# Pairing a minibinder with a strand of alkaline shock protein 23

An exposed β-strand offers backbone hydrogen bonds, but water can satisfy those too. A binder must align a strand of its own with it while covering the nonpolar side chains nearby and accommodating the polar ones. That is the problem posed by this site on alkaline shock protein 23 from Clostridiaceae, where a strand lies beside a helix and a loop.

Target sequence: MDENINVTEEVGSVRIASDVITVIASIAATEIKGVASLGGKDFAEKFGVKSASKGVKVQVSEEDTTIDIHLVIEYGVKILDVASKVQQNVKKSVETMSGLSVSCVNVHVQGITMPKEDKAE

Starting binder, 71 residues: SEPSFVIERVEFEGNYLVLFGKDGNLKVAIPKEVLKELKEMSMESAIEEVYKLLNGAEGDEILEAFYKALQ

Co-folded model of the target and the binder:
């Protein structure tokens, strides 16, 4: 890499941070009650692998980080409450673990589905 | 009690309802008929109708059926 100084570090750091942020955001979003899954049925079928990771888009700049979360909501939950909790938990988790400033967490509802089954048969 | 999404503004992008909030936006696909009705309302009326749509059990049934049809 001819650009070893800041450019290599920035490119490598930005790419690594985006992958790490994607995982952190995925976990933080799925922690919220009412989130059935990340991505959507089309995401899983079209890409076939790690649909949770594919439901998260991260844009990191020098000053700000914007995160887009694509999720499926459980039937019967208040979408507005879930969206707010996702936004807050994702922002908090990413800022805490990465040190980046997250200015915006956008939530995209990809579907609404049956609530999680609470019976383990 | 716990924080909920406070709708500051409503916009429309194609078939999507876009809700602007302090921590980011919420984007939801909704039936064209509902979208058309919201577009004809004042901003304040549209916000109130969206609260009813997204916080009510009847709204959940409409949206769930719509999303199933899309899938």

Every structure and outcome here is a computational prediction, and none comes from an assay.

At the start, the binder's strand 3 pairs with the target's Val107 and Val109. Binder Phe5, Tyr51 and Leu54 gather around target Leu80, while the binder's helix 3 lies against target Tyr75, Gly111 and Ile112. All mutations are in the binder, and each trial is compared with the parent, the best design so far.

## The pairing strand and the helices beside it

Trial 1. What do p.Glu64Gln and p.Gln71Glu do together?

Prediction: Binding is essentially unchanged, and the parent stays. In helix 3, Gln64 rests on target Tyr75 as glutamate does, and also reaches target Met114. Position 71, previously without a steady contact, only grazes that methionine. Moving the charge along this edge appears to matter little.

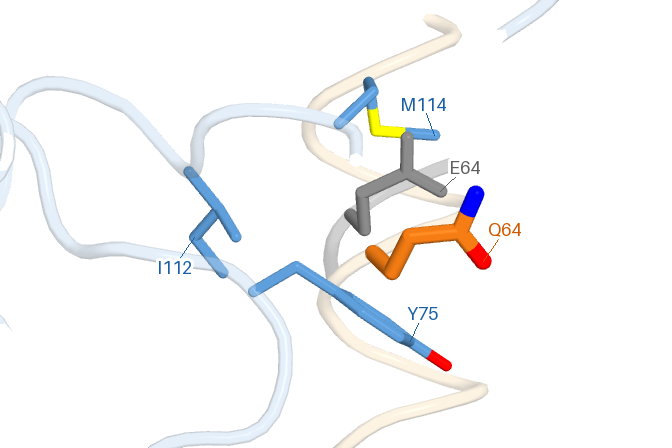
The p.Glu64Gln site beside target Tyr75, Ile112 and Met114, with the old side chain gray, the new one orange and target residues blue. Only one of the repeated predictions is pictured each time, with dashes for its possible hydrogen bonds; a bond that most other predictions lack is treated as absent in the text.

Trial 2. How does p.Leu54Tyr in helix 2 fare?

Prediction: It is predicted to weaken binding and is dropped. Leu54 lies against target Leu80, whereas tyrosine meets target Ile73, Ile79, Val109, Gly111 and Ile112 and forms a backbone hydrogen bond with Gly76. The binder shifts, gaining contacts elsewhere but losing those of its Asp23 and Asn25 with target Gln87. The larger ring may fit only by displacing the binder.

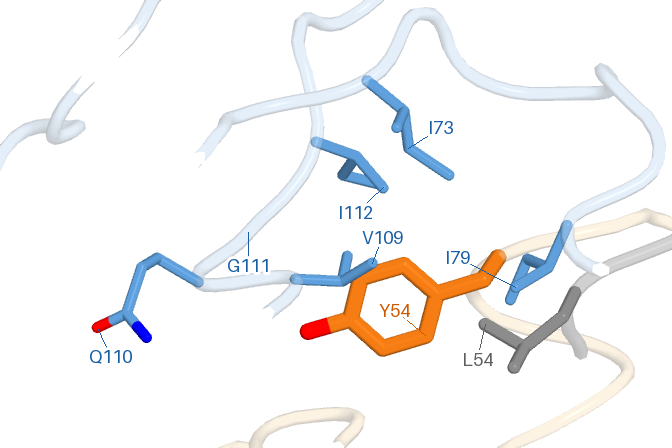
The p.Leu54Tyr site near target Ile73, Ile79, Val109 and Ile112, with the old binder overlaid on the new pose.

Trial 3. What follows from p.Lys27Thr in strand 3?

Prediction: The model sees no real difference, so the mutation is not kept. Threonine preserves lysine's backbone hydrogen bonds to target Val107 and Val109 and its packing on His108. Binder Asp60 also settles against target Tyr75. A long, positive side chain seems unnecessary at 27.

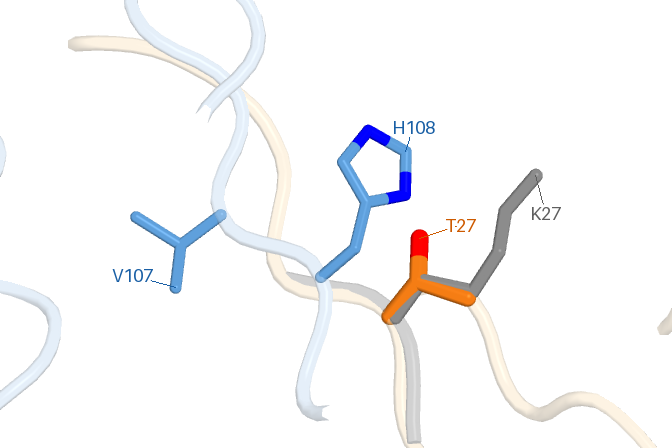
The p.Lys27Thr site with target Val107 and His108.

Trial 4. What happens with p.Ile7Trp and p.Leu26Val?

Prediction: The pair brings a large predicted loss and is discarded. Trp7 packs against target Leu80, which isoleucine only brushes. In strand 3, the shorter Val26 keeps target Ala83 but no longer reaches Val107. The pose moves, and binder Tyr51 leaves target Leu80. Either added bulk or lost reach could be responsible.

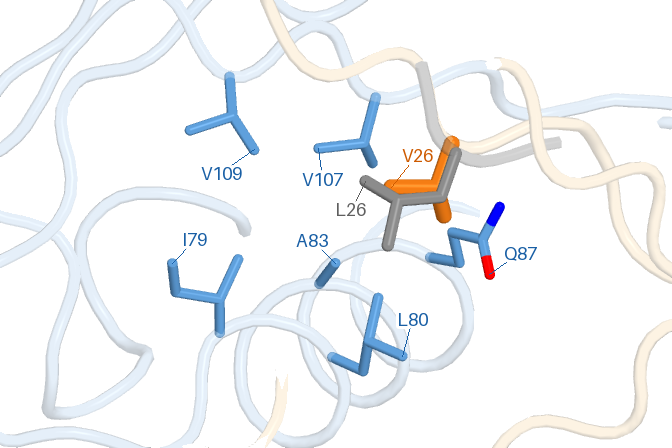
The p.Leu26Val site among target Ile79, Ala83, Val107 and Val109.

Trial 5. How does helix 3 respond to p.Glu61Phe and p.Glu64Asp?

Prediction: Modelled binding stays level, leaving the parent in place. Asp64 still leans on target Tyr75, and Phe61 skims a ring with which Glu61 has no steady contact. The new nonpolar surface probably buries too little to help.

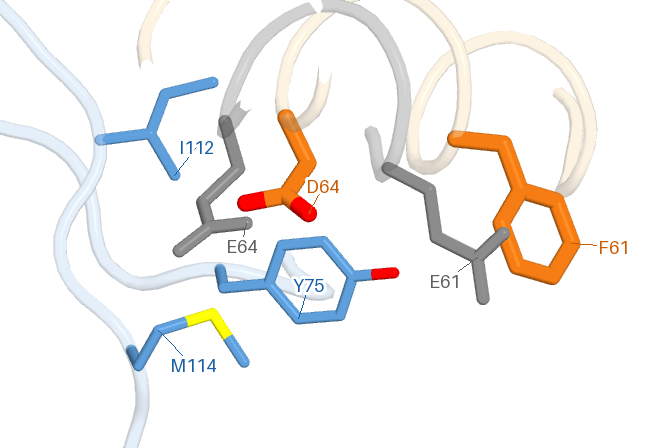
The p.Glu61Phe and p.Glu64Asp sites near target Tyr75, Ile112 and Met114.

Trial 6. What is the effect of p.Lys27Gly with p.Leu54Lys?

Prediction: By the model, this design is much less likely to bind, and it is set aside. Gly27 keeps the strand pairing but has no side chain to lay on target His108. Lys54 still touches target Leu80, while the binder shifts and its Tyr51 loses that leucine. A floppier strand and a charge beside a nonpolar patch are both plausible costs.

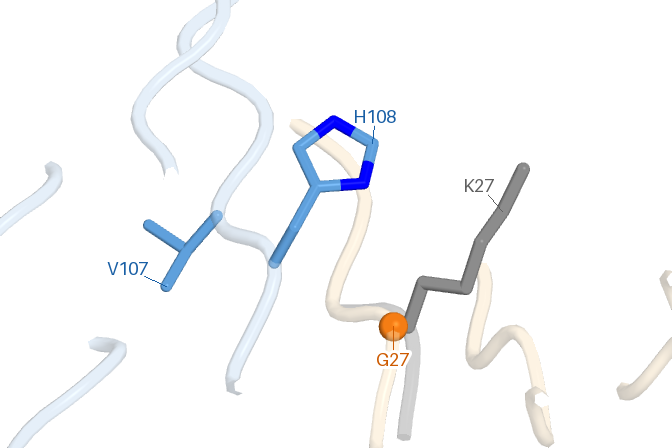
The p.Lys27Gly site with target Val107 and His108.

## The N-terminal loop and the entrance to strand 3

Trial 7. What comes of p.Pro3Arg and p.Gly24Val?

Prediction: Binding is predicted to weaken sharply, and neither mutation is kept. In the parent, Pro3 lightly touches the target helix and Gly24 makes a backbone hydrogen bond to target Gln87. The variant cannot be placed reliably, so no new contacts can explain the result. Valine may not suit a backbone shaped around glycine, but arginine's share is unknown.

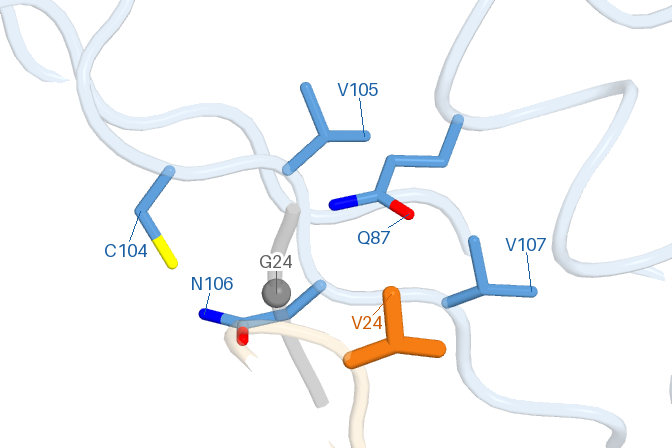
The p.Gly24Val site near target Gln87, Val105, Asn106 and Val107.

Trial 8. What does p.Pro3Ser do?

Prediction: It gives a predicted gain and becomes the parent. Proline only grazes target Asp81, Ser84 and Gln88, whereas serine hydrogen-bonds to Ser84 and Gln88. A small hydroxyl-bearing side chain appears well matched to this polar stretch of helix.

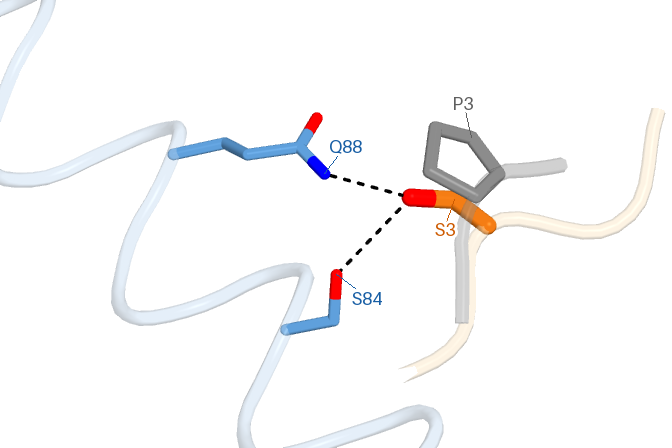
The p.Pro3Ser site with target Ser84 and Gln88.

## Helix 3 and the target's tyrosine loop

Trial 9. How do p.Lys27Thr and p.Glu64Ala perform together?

Prediction: They are predicted to strengthen binding, and both join Ser3 in the parent. Thr27 keeps lysine's contacts. Ala64 still packs on target Tyr75, giving up the hydrogen bond that Glu64 makes in the Ser3 design. Binder Leu26 gains target Ile79, Asp60 gains Tyr75, and Tyr67 hydrogen-bonds to the backbone of Val109, although binder Asn25 and Val28 lose contacts.

Alanine favors helices and may allow a closer fit. Thr27 alone is neutral in trial 3, but that parent differs and Ala64 is never tested alone, so the credit stays with the pair.

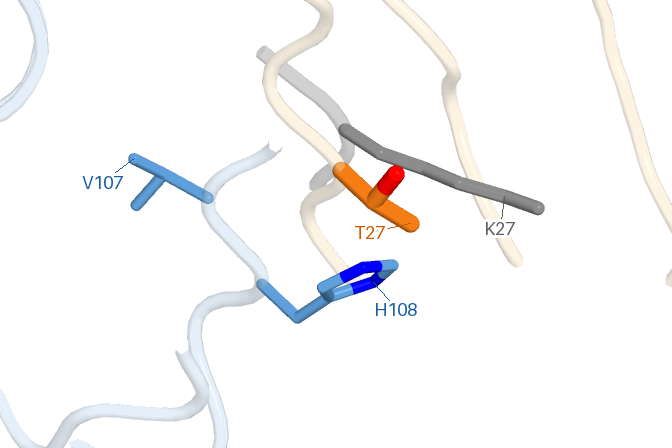
The p.Lys27Thr site beside target Val107 and His108.

Trial 10. What does p.Asp60Tyr change?

Prediction: There is no appreciable gain or loss in the model, and Asp60 stays. Aspartate packs only on target Tyr75. Tyrosine adds Gly76, Ile79 and Ile112 and hydrogen-bonds to the backbones of Glu74 and Gly76. Binder Leu26 loses target Ile79, however, so the extra contacts may be partly a trade.

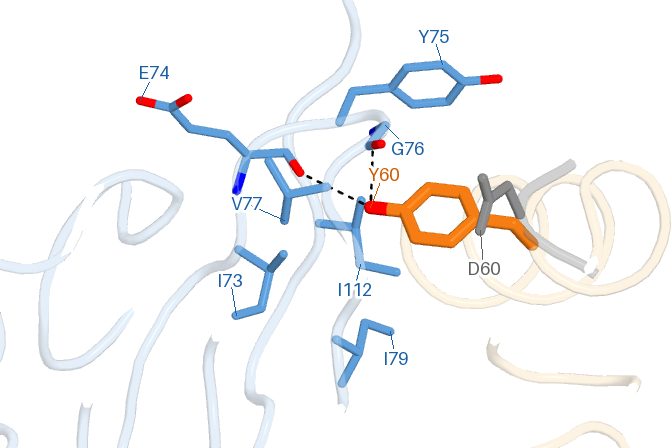
The p.Asp60Tyr site with target Glu74, Tyr75, Gly76, Ile79 and Ile112.

Trial 11. What is the result of p.Ile62Tyr?

Prediction: The model makes this variant less likely to bind, so it is dropped. Neither residue has a steady target contact, yet binder Asp60 comes off target Tyr75. Direct contacts do not explain the loss; tyrosine may disturb how helix 3 sits within the binder.

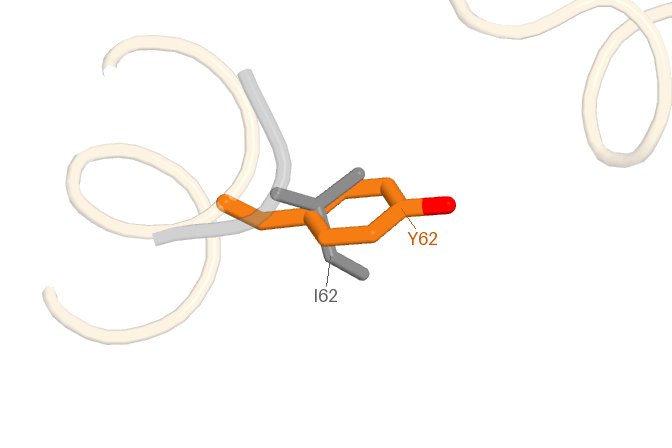
The p.Ile62Tyr site, with no target residue close enough to draw.

Trial 12. What about p.Ala69Tyr, further along the helix?

Prediction: Expected binding holds steady, and the parent is retained. Neither side chain engages the target, though binder Asn25 recovers its backbone hydrogen bond to target Gln87. This position apparently has room for a ring but nothing for it to bind.

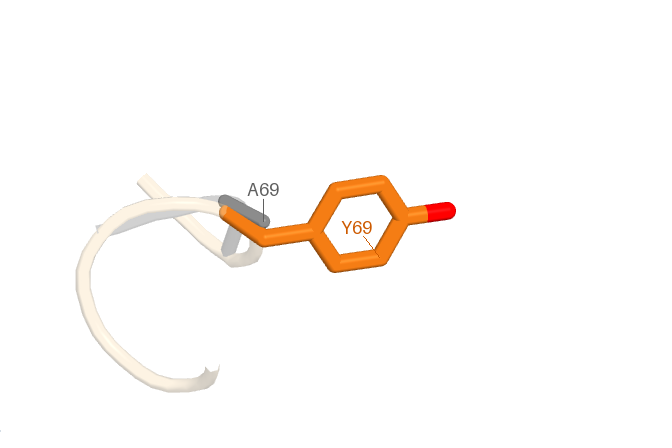
The p.Ala69Tyr site, with no target residue near enough to show.

## The loop and helix contacts on either side of the strand

Trial 13. How do p.Phe5Gln and p.Leu19Phe affect binding?

Prediction: A large predicted loss rules the pair out. Phe5 packs on target Leu80 and Gln87 and makes a backbone hydrogen bond with Leu80; glutamine only rests on Ser84. In strand 2, Phe19 covers Leu80 more fully than leucine does, but binder Ser4 loses its hydrogen bond to target Asp81. The loop may depend on its ring as an anchor, though Phe19 could also contribute to the loss.

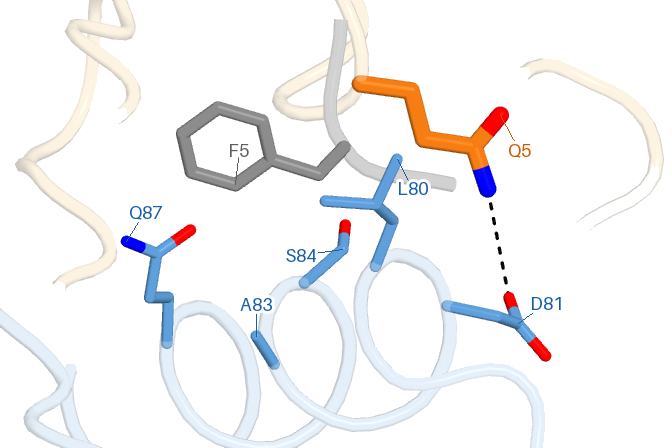
The p.Phe5Gln site near target Leu80, Ser84 and Gln87.

Trial 14. What happens when p.Ile62Tyr accompanies p.Phe66Leu?

Prediction: Binding is predicted to weaken, and the parent stands. Neither helix 3 position holds a target contact before or after. Binder Tyr16 gains a hydrogen bond to target Asp42, while Asp60 again leaves target Tyr75. The result resembles Tyr62 alone, with no sign that the smaller Leu66 compensates.

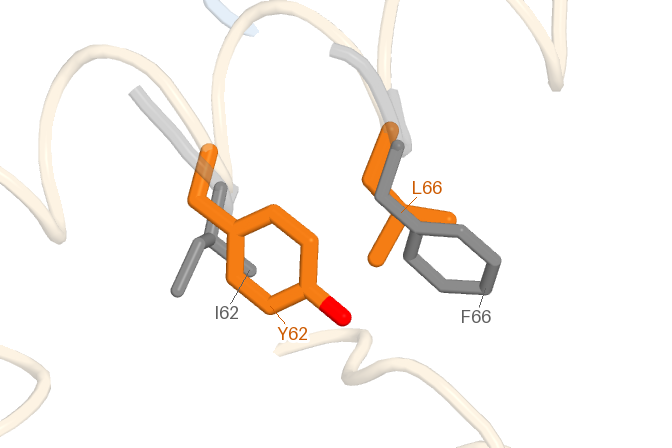
The p.Ile62Tyr and p.Phe66Leu sites, with no target residue close enough to draw.

Trial 15. How does p.Ser4Asp fare alongside p.Ile62Tyr?

Prediction: The outcome is a predicted loss, and neither is carried forward. Asp4 gives up serine's hydrogen bond to target Asp81 and only brushes Ser84 and Gln88. Tyr62 remains off the target, while binder Leu26 and Asp60 lose target Ile79 and Tyr75, respectively. Since Tyr62 is unfavorable alone, Asp4 need not be the cause.

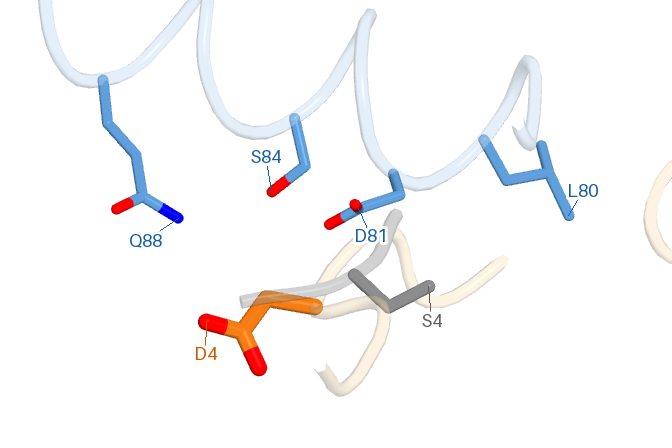
The p.Ser4Asp site near target Asp81, Ser84 and Gln88.

Trial 16. What do p.Phe5Leu and p.Leu26Val do?

Prediction: This design is less likely to bind, by the model, and is discarded. Leu5 packs on target Leu80 and Ser84 but loses Gln87 and the backbone bond to Leu80. Val26 keeps target Ala83 while losing Ile79 and Val107. Despite new contacts elsewhere, nonpolar character alone seems insufficient when both side chains shrink.

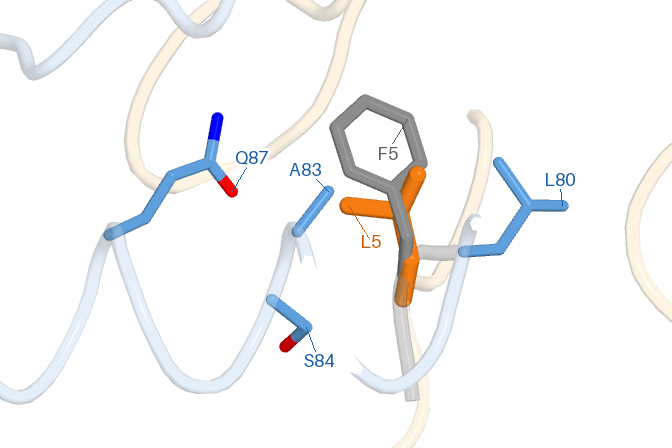
The p.Phe5Leu site with target Leu80, Ala83, Ser84 and Gln87.

Trial 17. What follows from p.Glu61Asn and p.Tyr67Met?

Prediction: They are predicted to weaken binding, so the parent remains. Asn61 loses glutamate's glancing contact with target Tyr75. Methionine covers target Val109 through Ile112 as tyrosine does, but lacks the hydroxyl to bond with the Val109 backbone. Binder Leu26 and Asp60 also lose contacts. The missing bond is a plausible cause, though it is not isolated.

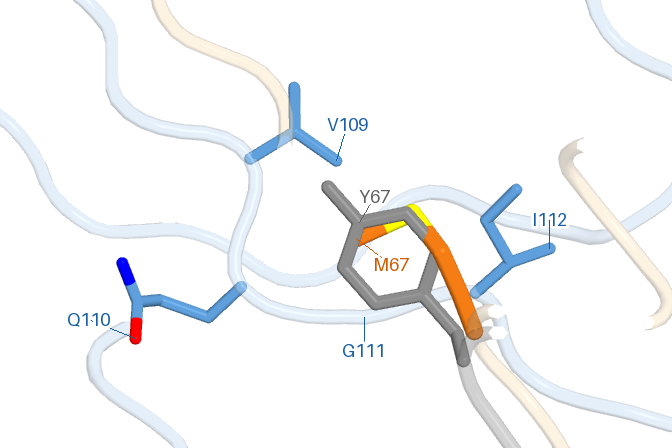
The p.Tyr67Met site along target Val109, Gln110, Gly111 and Ile112.

Trial 18. What does p.Ser4Asp do alone?

Prediction: Modelled binding is about the same, and Ser4 is kept. A hydrogen bond to target Asp81 gives way to neighboring negative charges, while binder Asn25 regains target Gln87. Water may screen the repulsion. This points toward Tyr62 as the main cost in trial 15.

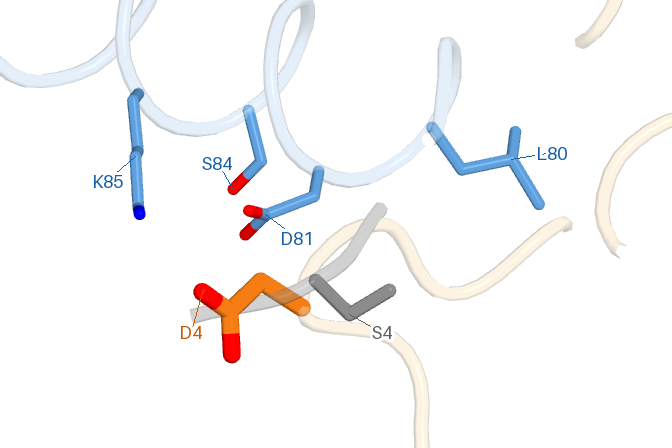
The p.Ser4Asp site beside target Leu80, Asp81, Ser84 and Lys85.

## The whole interface

The best design carries p.Pro3Ser, p.Lys27Thr and p.Glu64Ala. Its interface is confidently modelled, and it shows a large predicted gain over the start.

Final binder: SESSFVIERVEFEGNYLVLFGKDGNLTVAIPKEVLKELKEMSMESAIEEVYKLLNGAEGDEILAAFYKALQ

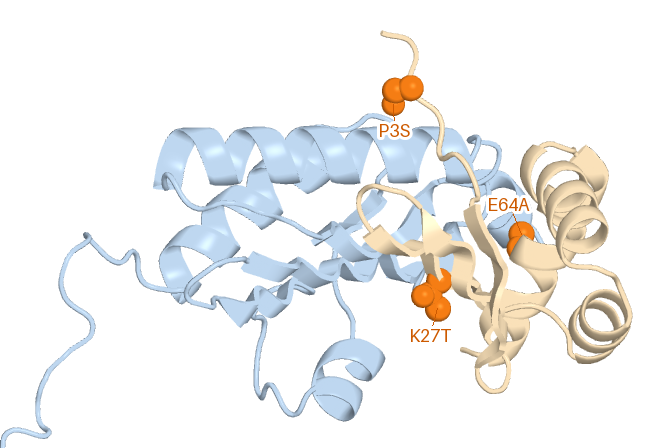
The final complex, with the target pale blue, the binder pale orange and side chains that differ from the start as orange spheres.

The predictions favor a binder whose backbone pairs with target Val105, Val107 and Val109, with nonpolar side chains filling the space beside the target helix. Binder Leu26 reaches target Ile79, Ala83 and Val107, while Phe5, Tyr51 and Leu54 cover target Leu80. Binder Tyr67 supplies both a broad surface and a hydroxyl for the target backbone. At the margins, the model prefers a small polar Ser3 facing target Ser84, and Thr27 on target His108 combined with Ala64 on target Tyr75.

The predictions argue against tyrosine at binder position 54 or 62, even though 62 never steadily touches the target. Smaller residues at 5 and 26, glycine at 27, lysine at 54, valine at 24 and methionine at 67 also warrant caution, although each appears only alongside another mutation. Extra rings at 60, 61 and 69 bring no predicted benefit. What the model favors is a close fit that preserves the strand pairing and the packing around target Leu80.